A nanobody against a ribonuclease P protein, substitution by substitution

The starting design is a nanobody that sits against the ribonuclease P protein component of an Oscillospiraceae bacterium, holding it mainly through CDR2 and CDR3. All structures and binding effects described here are computed predictions, not measurements.

Target sequence: MKNTVSIKENREFSYLYRRGKFISSDCLIIYFRANRFNKNRLGITVSKKVGKAVIRNRVRRRIKESYREVESMLPLSYDFVIVARSSASLADYKKILSALKYLFKKAGLLSYEKNTDRDN

Starting nanobody: QVQLVESGGGSVQAGGSLRLSCAASGQTLSDHVIGWFRQAPGKEREGVAALIDIVDYTYYADSVKGRFTVSLDNAKNTVYLQMNSLKPEDTALYYCAALPLTSSSSFPEKYFSYWGQGTQVTVSA

Predicted structure:
């Protein structure tokens, strides 16, 4: 990830759960809040309802890879926590990616600065 | 649509304990942010405790940390607030509240969508 560092401390997750805005879909929730840094910060929480450790680790990897794909379309200076819900255990990569894009778009955080559709 | 009914309030001496209950019907509380709030006469309502079951998150206001414990019984669809070492300053009308995690809302509101009617807690010196 070029513009994002990991959230590692429980206290930083807790801050977003308490003070952040959230938007949810069937398989994911995003918590988000502006920060004071020149980078984004990302935490990933996989619900115990998703399954045992092997399944949770697979879901976490899919979320991380999905985030990497959308990172360039996000503003800087945001904290994110992405929460996997129980239905994420049944979601393939394409479903996770689509859900994450939908949530960021609904939060007003996806950039529309793509040049592919403009006359060059 | 969640209906919330609090119970367990009453009068106690300082140092005593009470357990508040908030029974829910309509939807499961595990799909909600669950909060306990209180309002003393002449004061603004304040958040006391919160729980988000899906991420194992609990929050306590500094004034109650170490004395109060929030918990959820999923089988009974009931959230509890165990209040120990009560002080006269804890005297207030206590509310439970819920905010759906599965809402289609674009943004979470600062306050919760569903509220109980409240239960009075009175702590005498």
């Amino acid at each position: 990830m070029k513009n994002t560092v990991s959230i590692k401390e429980n206290r930083e997750f807790s801050y977003l759960y308490r003070r952040g805005k959230f938007i949810s879909s069937d398989c994911l929730i995003i918590y988000f809040r502006a920060n004071r840094f020149n980078k984004n910060r990302l935490g990933i929480t996989v619900s115990k309802k998703v399954g045992k450790a092997v399944i949770r680790n697979r879901v976490r990897r899919r979320i991380k890879e999905s985030y990497r794909e959308v990172e360039s379309m996000l503003p800087l200076s945001y904290d994110f926590v992405i929460v996997a819900r129980s239905s994420a255990s049944l979601a393939d990569y394409k479903k996770i990616l689509s859900a994450l894009k939908y949530l960021f778009k609904k939060a007003g955080l996806l950039s529309y600065e793509k040049n592919t559709d403009r006359d060059n | 649509q969640v209906q919330l009914v609090e119970s367990g309030g009453g009068s106690v001496q300082a140092g005593g304990s009470l357990r508040l209950s908030c029974a829910a019907s309509g939807q499961t509380l595990s799909d909600h942010v669950i909060g306990w709030f209180r309002q003393a006469p002449g004061k603004e309502r304040e958040g006391v405790a919160a729980l988000i079951d899906i991420v194992d998150y609990t929050y306590y206001a500094d004034s109650v940390k170490g004395r109060f414990t929030v918990s959820l019984d999923n089988a009974k669809n009931t959230v509890y607030l165990q209040m120990n070492s009560l002080k006269p300053e804890d005297t207030a009308l206590y509310y439970c509240a819920a905010l759906p995690l599965t809402s289609s809302s674009s943004f979470p509101e600062k306050y919760f969508s569903y509220w109980g009617q409240g239960t009075q807690v009175t702590v005498s010196a």

Numbering is sequential along each chain and follows no antibody scheme. In CDR2, binder Ile54 rests on target Ser47 and Arg85, Val55 on Tyr17, Thr45 and Val83, and Tyr57 and Tyr59 on the helix bearing Ser14, Tyr17 and Arg18. Binder Asp56 forms a salt bridge with target Lys48, and Ser30 in CDR1 hydrogen bonds to Lys49. CDR3 covers the target strand from Lys21 to Ser24, with binder Leu99, Leu101 and Pro108 gathered around target Phe22. Each variant is made from the running best, initially this design, and compared with it.

Valine in place of Pro100 in CDR3 is predicted to diminish binding. The proline only grazes target Phe22, and the valine has no lasting contact. Elsewhere, binder Tyr59 loses its hydrogen bond to target Arg18, and binder Phe107 moves from Lys21 to Arg18. The cost may therefore be indirect, with the branched side chain changing how the loop sits.

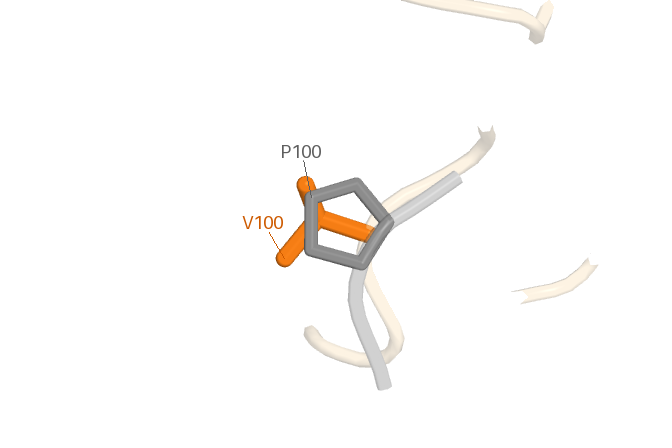
Valine in place of Pro100, with the old side chain gray and the new one orange; target residues, blue in close-ups, are too distant to appear here. Only one of the repeated predictions is pictured each time, with dashes for its possible hydrogen bonds; the text counts only contacts that most of the models share.

With leucine in place of Phe107 in CDR3, predicted binding is essentially unchanged. The phenylalanine lies against target Lys21, whereas the leucine lies against Arg18, and binder Val33 gains contact with target Phe22. Lysine and arginine both offer a hydrocarbon stem to a nonpolar neighbor, so this looks like an even trade. Phe107 stays.

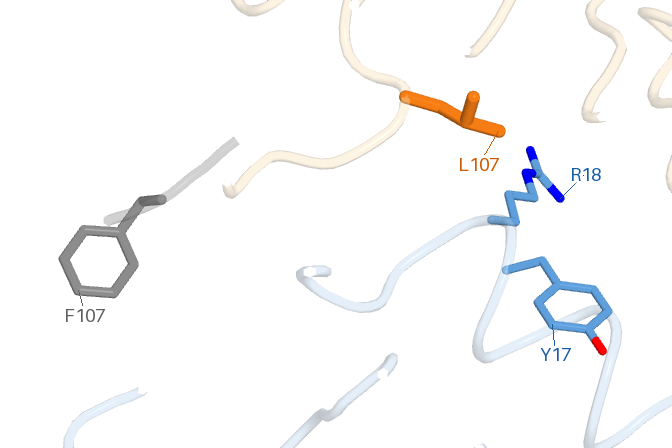
Leucine in place of Phe107 near target Tyr17 and Arg18, with the old binder overlaid on the new pose.

Leucine in place of Ser106 in CDR3 leaves the modelled interaction about as strong as before. The serine brushes target Phe22, while the leucine reaches Ile23, and binder Ser104 gains a hydrogen bond to target Lys106. Leucine and isoleucine are natural hydrophobic partners, but the pairing brings no clear benefit and is not kept.

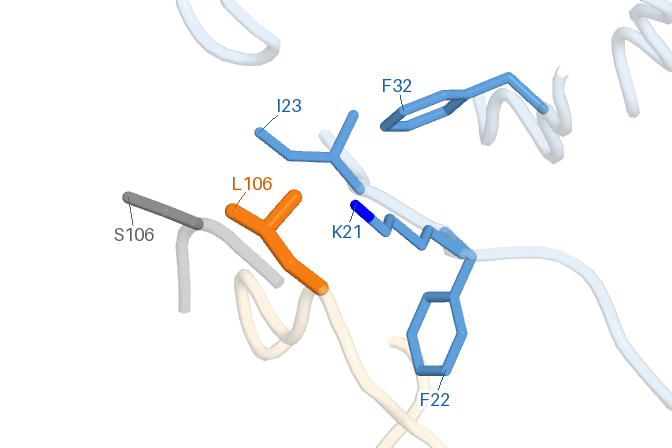
Leucine in place of Ser106 near target Lys21, Phe22, Ile23 and Phe32, with the old binder overlaid on the new pose.

Leucine in place of Tyr57 in CDR2, together with glutamate in place of Pro108 in CDR3, is strongly disfavored by the calculation. The tyrosine covers target Ser14 and Tyr17, and the proline meets Phe22, but the variant cannot be placed reliably on the target. It removes an aromatic ring and adds a charge at once, so this result alone cannot assign the blame.

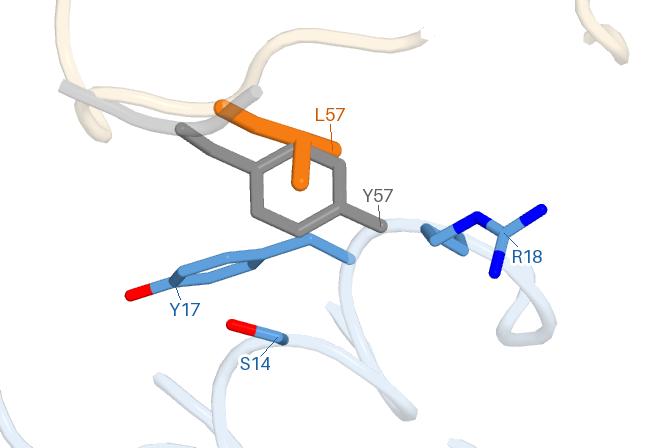
Leucine in place of Tyr57, with target Ser14, Tyr17 and Arg18.

Asparagine in place of Ser106 makes no appreciable difference to predicted binding. The new side chain leans on target Lys21, where serine only skims Phe22. Since serine, leucine and asparagine fare alike, this CDR3 position seems tolerant of both polar and nonpolar residues. The serine remains.

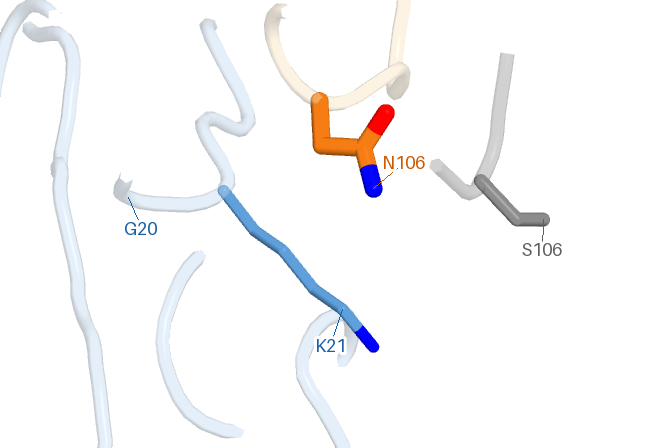
Asparagine in place of Ser106 near target Gly20 and Lys21, with the old binder overlaid on the new pose.

With glycine in place of Tyr57 and glutamate in place of Tyr59, the modelled interaction gets much weaker. These CDR2 rings cover the target helix, Tyr57 at Ser14 and Tyr17, and Tyr59 at Arg18, to which it also hydrogen bonds. Glutamate could in principle pair with that arginine, but no dependable arrangement emerges. Lost aromatic surface is a plausible cause, though the two effects cannot be separated.

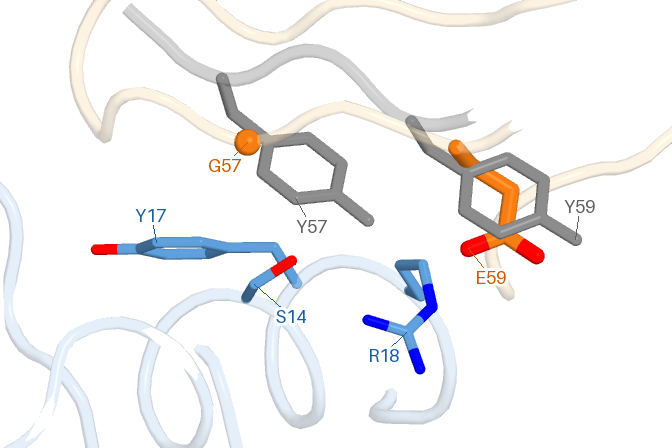
Glycine in place of Tyr57 and glutamate in place of Tyr59, with target Ser14, Tyr17 and Arg18.

Proline in place of Val55 in CDR2 reduces predicted binding. Valine fits against target Tyr17, Thr45 and Val83, a largely nonpolar patch where helix meets sheet. The variant's placement is uncertain, so its contacts are unknown. Proline restricts the backbone and lacks an amide hydrogen, which may distort the loop here.

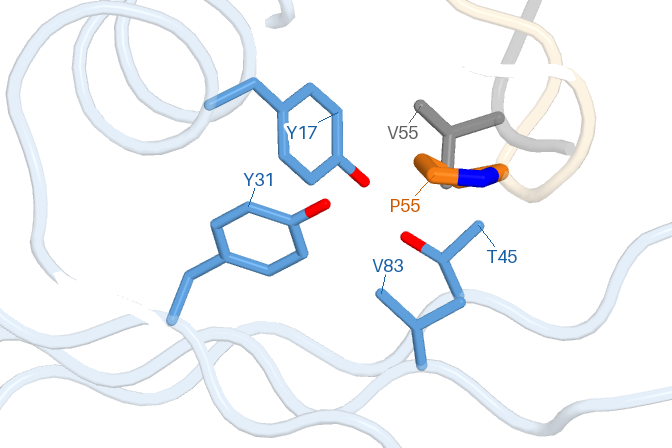
Proline in place of Val55, with target Tyr17, Tyr31, Thr45 and Val83.

Serine in place of Ile54 in CDR2 is predicted to diminish binding sharply. Isoleucine sits against target Ser47 and Arg85, and with serine the calculation finds no convincing complex. Although both target residues are polar, the site apparently needs nonpolar bulk that a small hydroxyl side chain cannot supply.

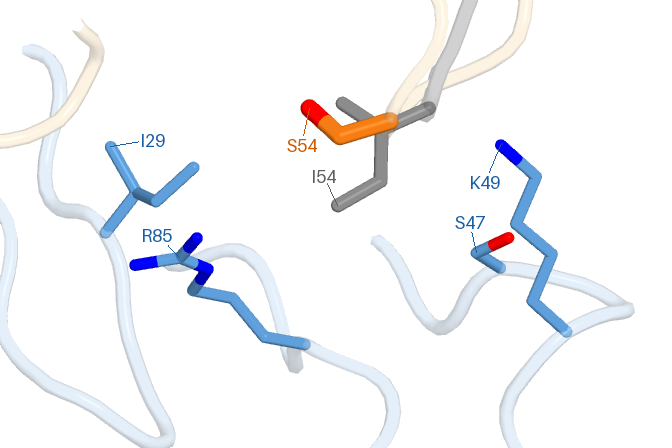
Serine in place of Ile54, with target Ile29, Ser47, Lys49 and Arg85.

Glutamate in place of Leu99 and glycine in place of Phe107, both in CDR3, leave predicted binding greatly reduced. The original residues rest on target Phe22 and Lys21 respectively, and the variant has no trustworthy placement. A charge beside the aromatic Phe22 could be costly, as could losing the side chain at binder position 107, but neither is tested alone.

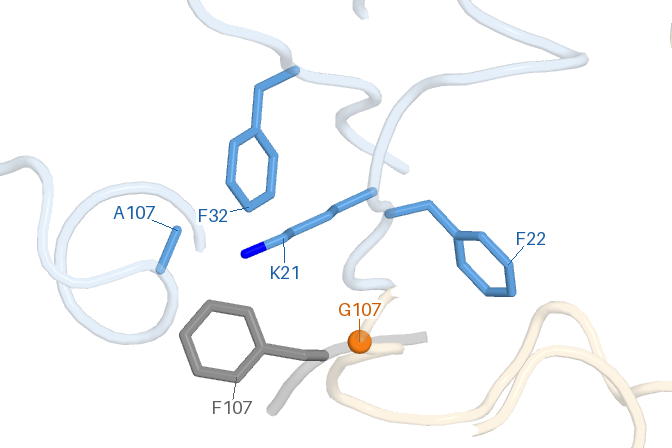
Glycine in place of Phe107 near target Lys21, Phe22, Phe32 and Ala107, with the variant overlaid on the earlier design's pose.

Serine in place of Pro100 is neither favored nor disfavored by the calculation. Both residues make only glancing contact with target Phe22, while binder Ser105 now settles against that ring. Proline itself thus seems dispensable, and valine's trouble more likely comes from its shape. The starting design remains the running best.

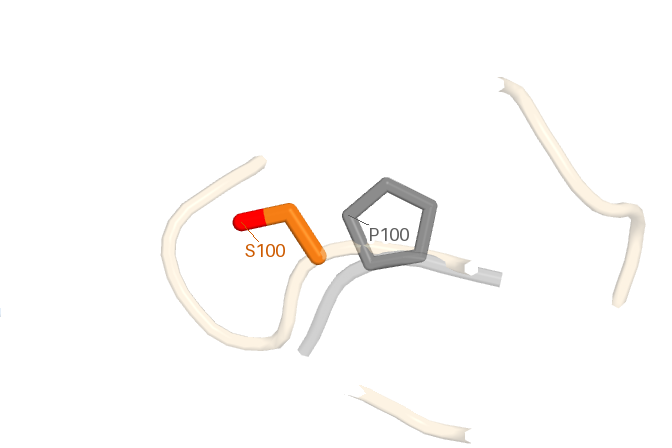
Serine in place of Pro100, with no target residue near enough to be drawn.

Serine in place of Thr102 in CDR3 is predicted to boost binding. Either residue touches target Ser24 only lightly, so direct contact does not explain the gain. Binder Val33 in CDR1 comes to rest on target Phe22, perhaps because removing a methyl group lets the loops settle differently. This variant becomes the running best.

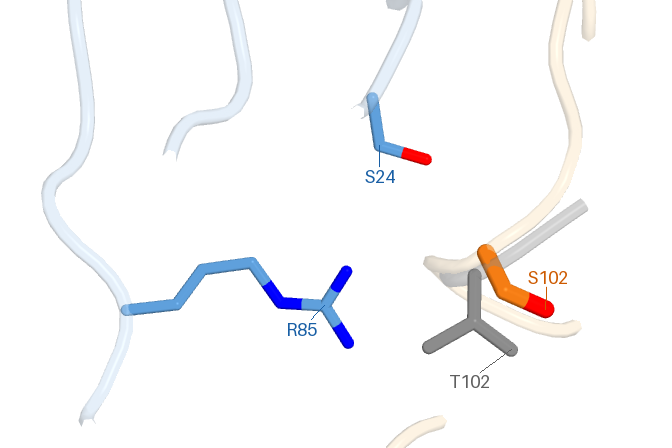
Serine in place of Thr102, with target Ser24 and Arg85.

With glutamate in place of Pro108 in CDR3, the modelled interaction gets much stronger. In the running best the proline no longer holds a steady target contact, and the glutamate makes none either, although binder Ser105 gains packing against target Phe22. A freer backbone, or general attraction to this lysine- and arginine-rich surface, might account for what the contacts do not. The result casts suspicion on Leu57 in the earlier pair, though that variant had a different background. Glu108 is carried forward with Ser102.

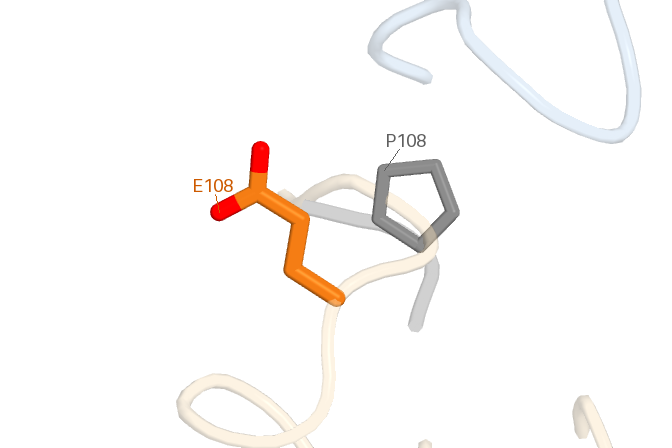
Glutamate in place of Pro108, with the old binder overlaid on the new pose and no target residue near enough to be drawn.

Phenylalanine in place of Tyr57 in CDR2 is heavily disfavored by the calculation. The ring still covers target Ser14 and Tyr17 and also reaches Arg18, while binder Asp31 gains a salt bridge to target Arg85. These contacts do not explain the loss. The hydroxyl is the only chemical difference, so it appears to matter even without an identified hydrogen bond. Tyr57 stays.

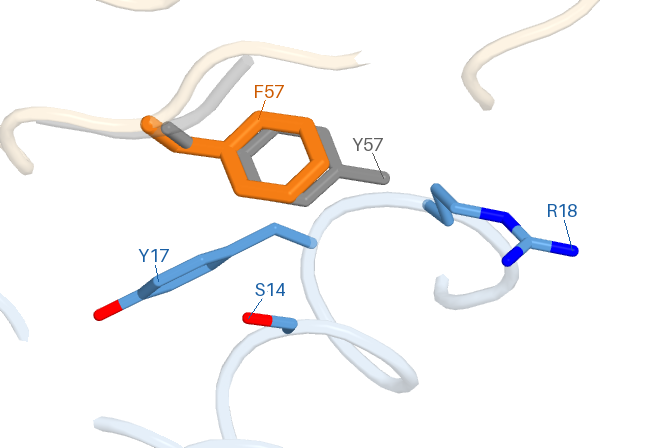
Phenylalanine in place of Tyr57, with target Ser14, Tyr17 and Arg18.

Arginine in place of Ser102 in CDR3 greatly reduces predicted binding. Like serine, it only skims target Ser24, and the salt bridge from binder Asp31 to target Arg85 appears again. With serine ahead of both threonine and arginine, the position seems to prefer a small residue, and positive charge may also be unwelcome near this basic target.

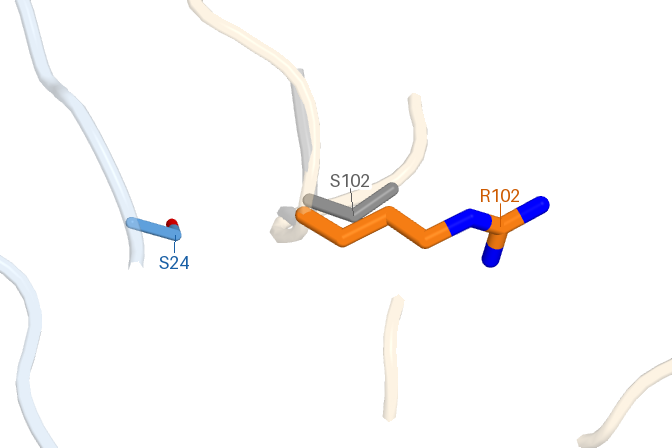
Arginine in place of Ser102, with target Ser24.

Leucine in place of Ser105 in CDR3 makes the modelled interaction far weaker. Serine lies against target Phe22 and shares a backbone-to-backbone hydrogen bond with it. Leucine loses that bond and merely brushes Gly20, Lys21 and Phe22, suggesting that its bulk keeps the loop off the strand here. New contacts from binder Asp31, Ser102 and Ser104 to target Arg85, Ser24 and Ile23, respectively, do not compensate.

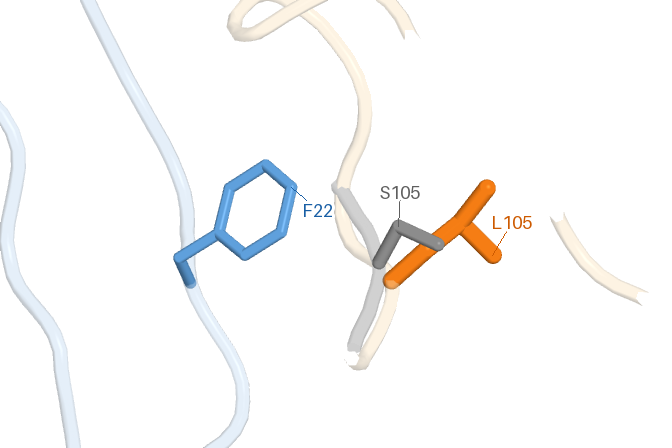
Leucine in place of Ser105, with target Phe22.

With glycine in place of Ser105 and valine in place of Phe107, both in CDR3, predicted binding is improved. Glycine gives up serine's packing but keeps the backbone hydrogen bond with target Phe22. Valine rests on target Arg18, as phenylalanine does in the running best, but without its backbone hydrogen bond. Binder Tyr59 regains its hydrogen bond to Arg18, and the backbones of binder Ser102 and Ser103 bond to target Ser24. Smaller side chains may let the loop lie closer along the strand, though neither substitution can be credited alone. Both are kept.

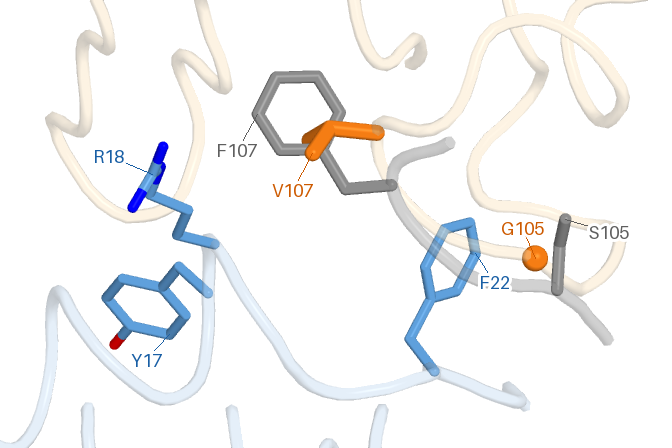
Glycine in place of Ser105 and valine in place of Phe107, with target Tyr17, Arg18 and Phe22.

The overall best design carries Ser102, Gly105, Val107 and Glu108. Its predicted binding is greatly improved over the start, and its interface is modelled with confidence.

Final nanobody: QVQLVESGGGSVQAGGSLRLSCAASGQTLSDHVIGWFRQAPGKEREGVAALIDIVDYTYYADSVKGRFTVSLDNAKNTVYLQMNSLKPEDTALYYCAALPLSSSGSVEEKYFSYWGQGTQVTVSA

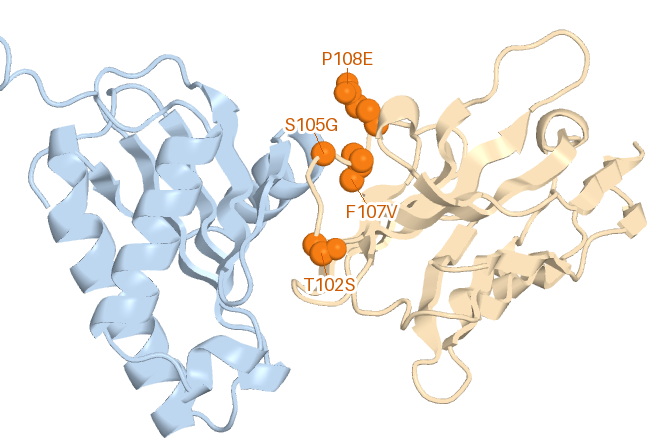
The whole final complex, with the target pale blue, the binder pale orange and side chains that differ from the start as orange spheres.

Against this target, the predictions favor a CDR2 that grips through substantial side chains: branched nonpolar Ile54 and Val55 around target Val83, and Tyr57 and Tyr59 on the helix bearing Tyr17 and Arg18. Position 57 wants tyrosine's hydroxyl as well as its ring. Binder Val33, Leu99 and Leu101 give target Phe22 nonpolar neighbors, although their individual importance, like that of Tyr59, is untested.

Along the target strand from Phe22 to Ser24, the predictions favor small residues at binder positions 102 and 105, where the backbone does the hydrogen bonding. They also favor glutamate at 108 and accept a modest nonpolar side chain at 107, while 106 is permissive. They argue against bulk at 102 or 105, valine at 100, proline at 55 and serine at 54, and against treating an added contact as sufficient evidence of a better design.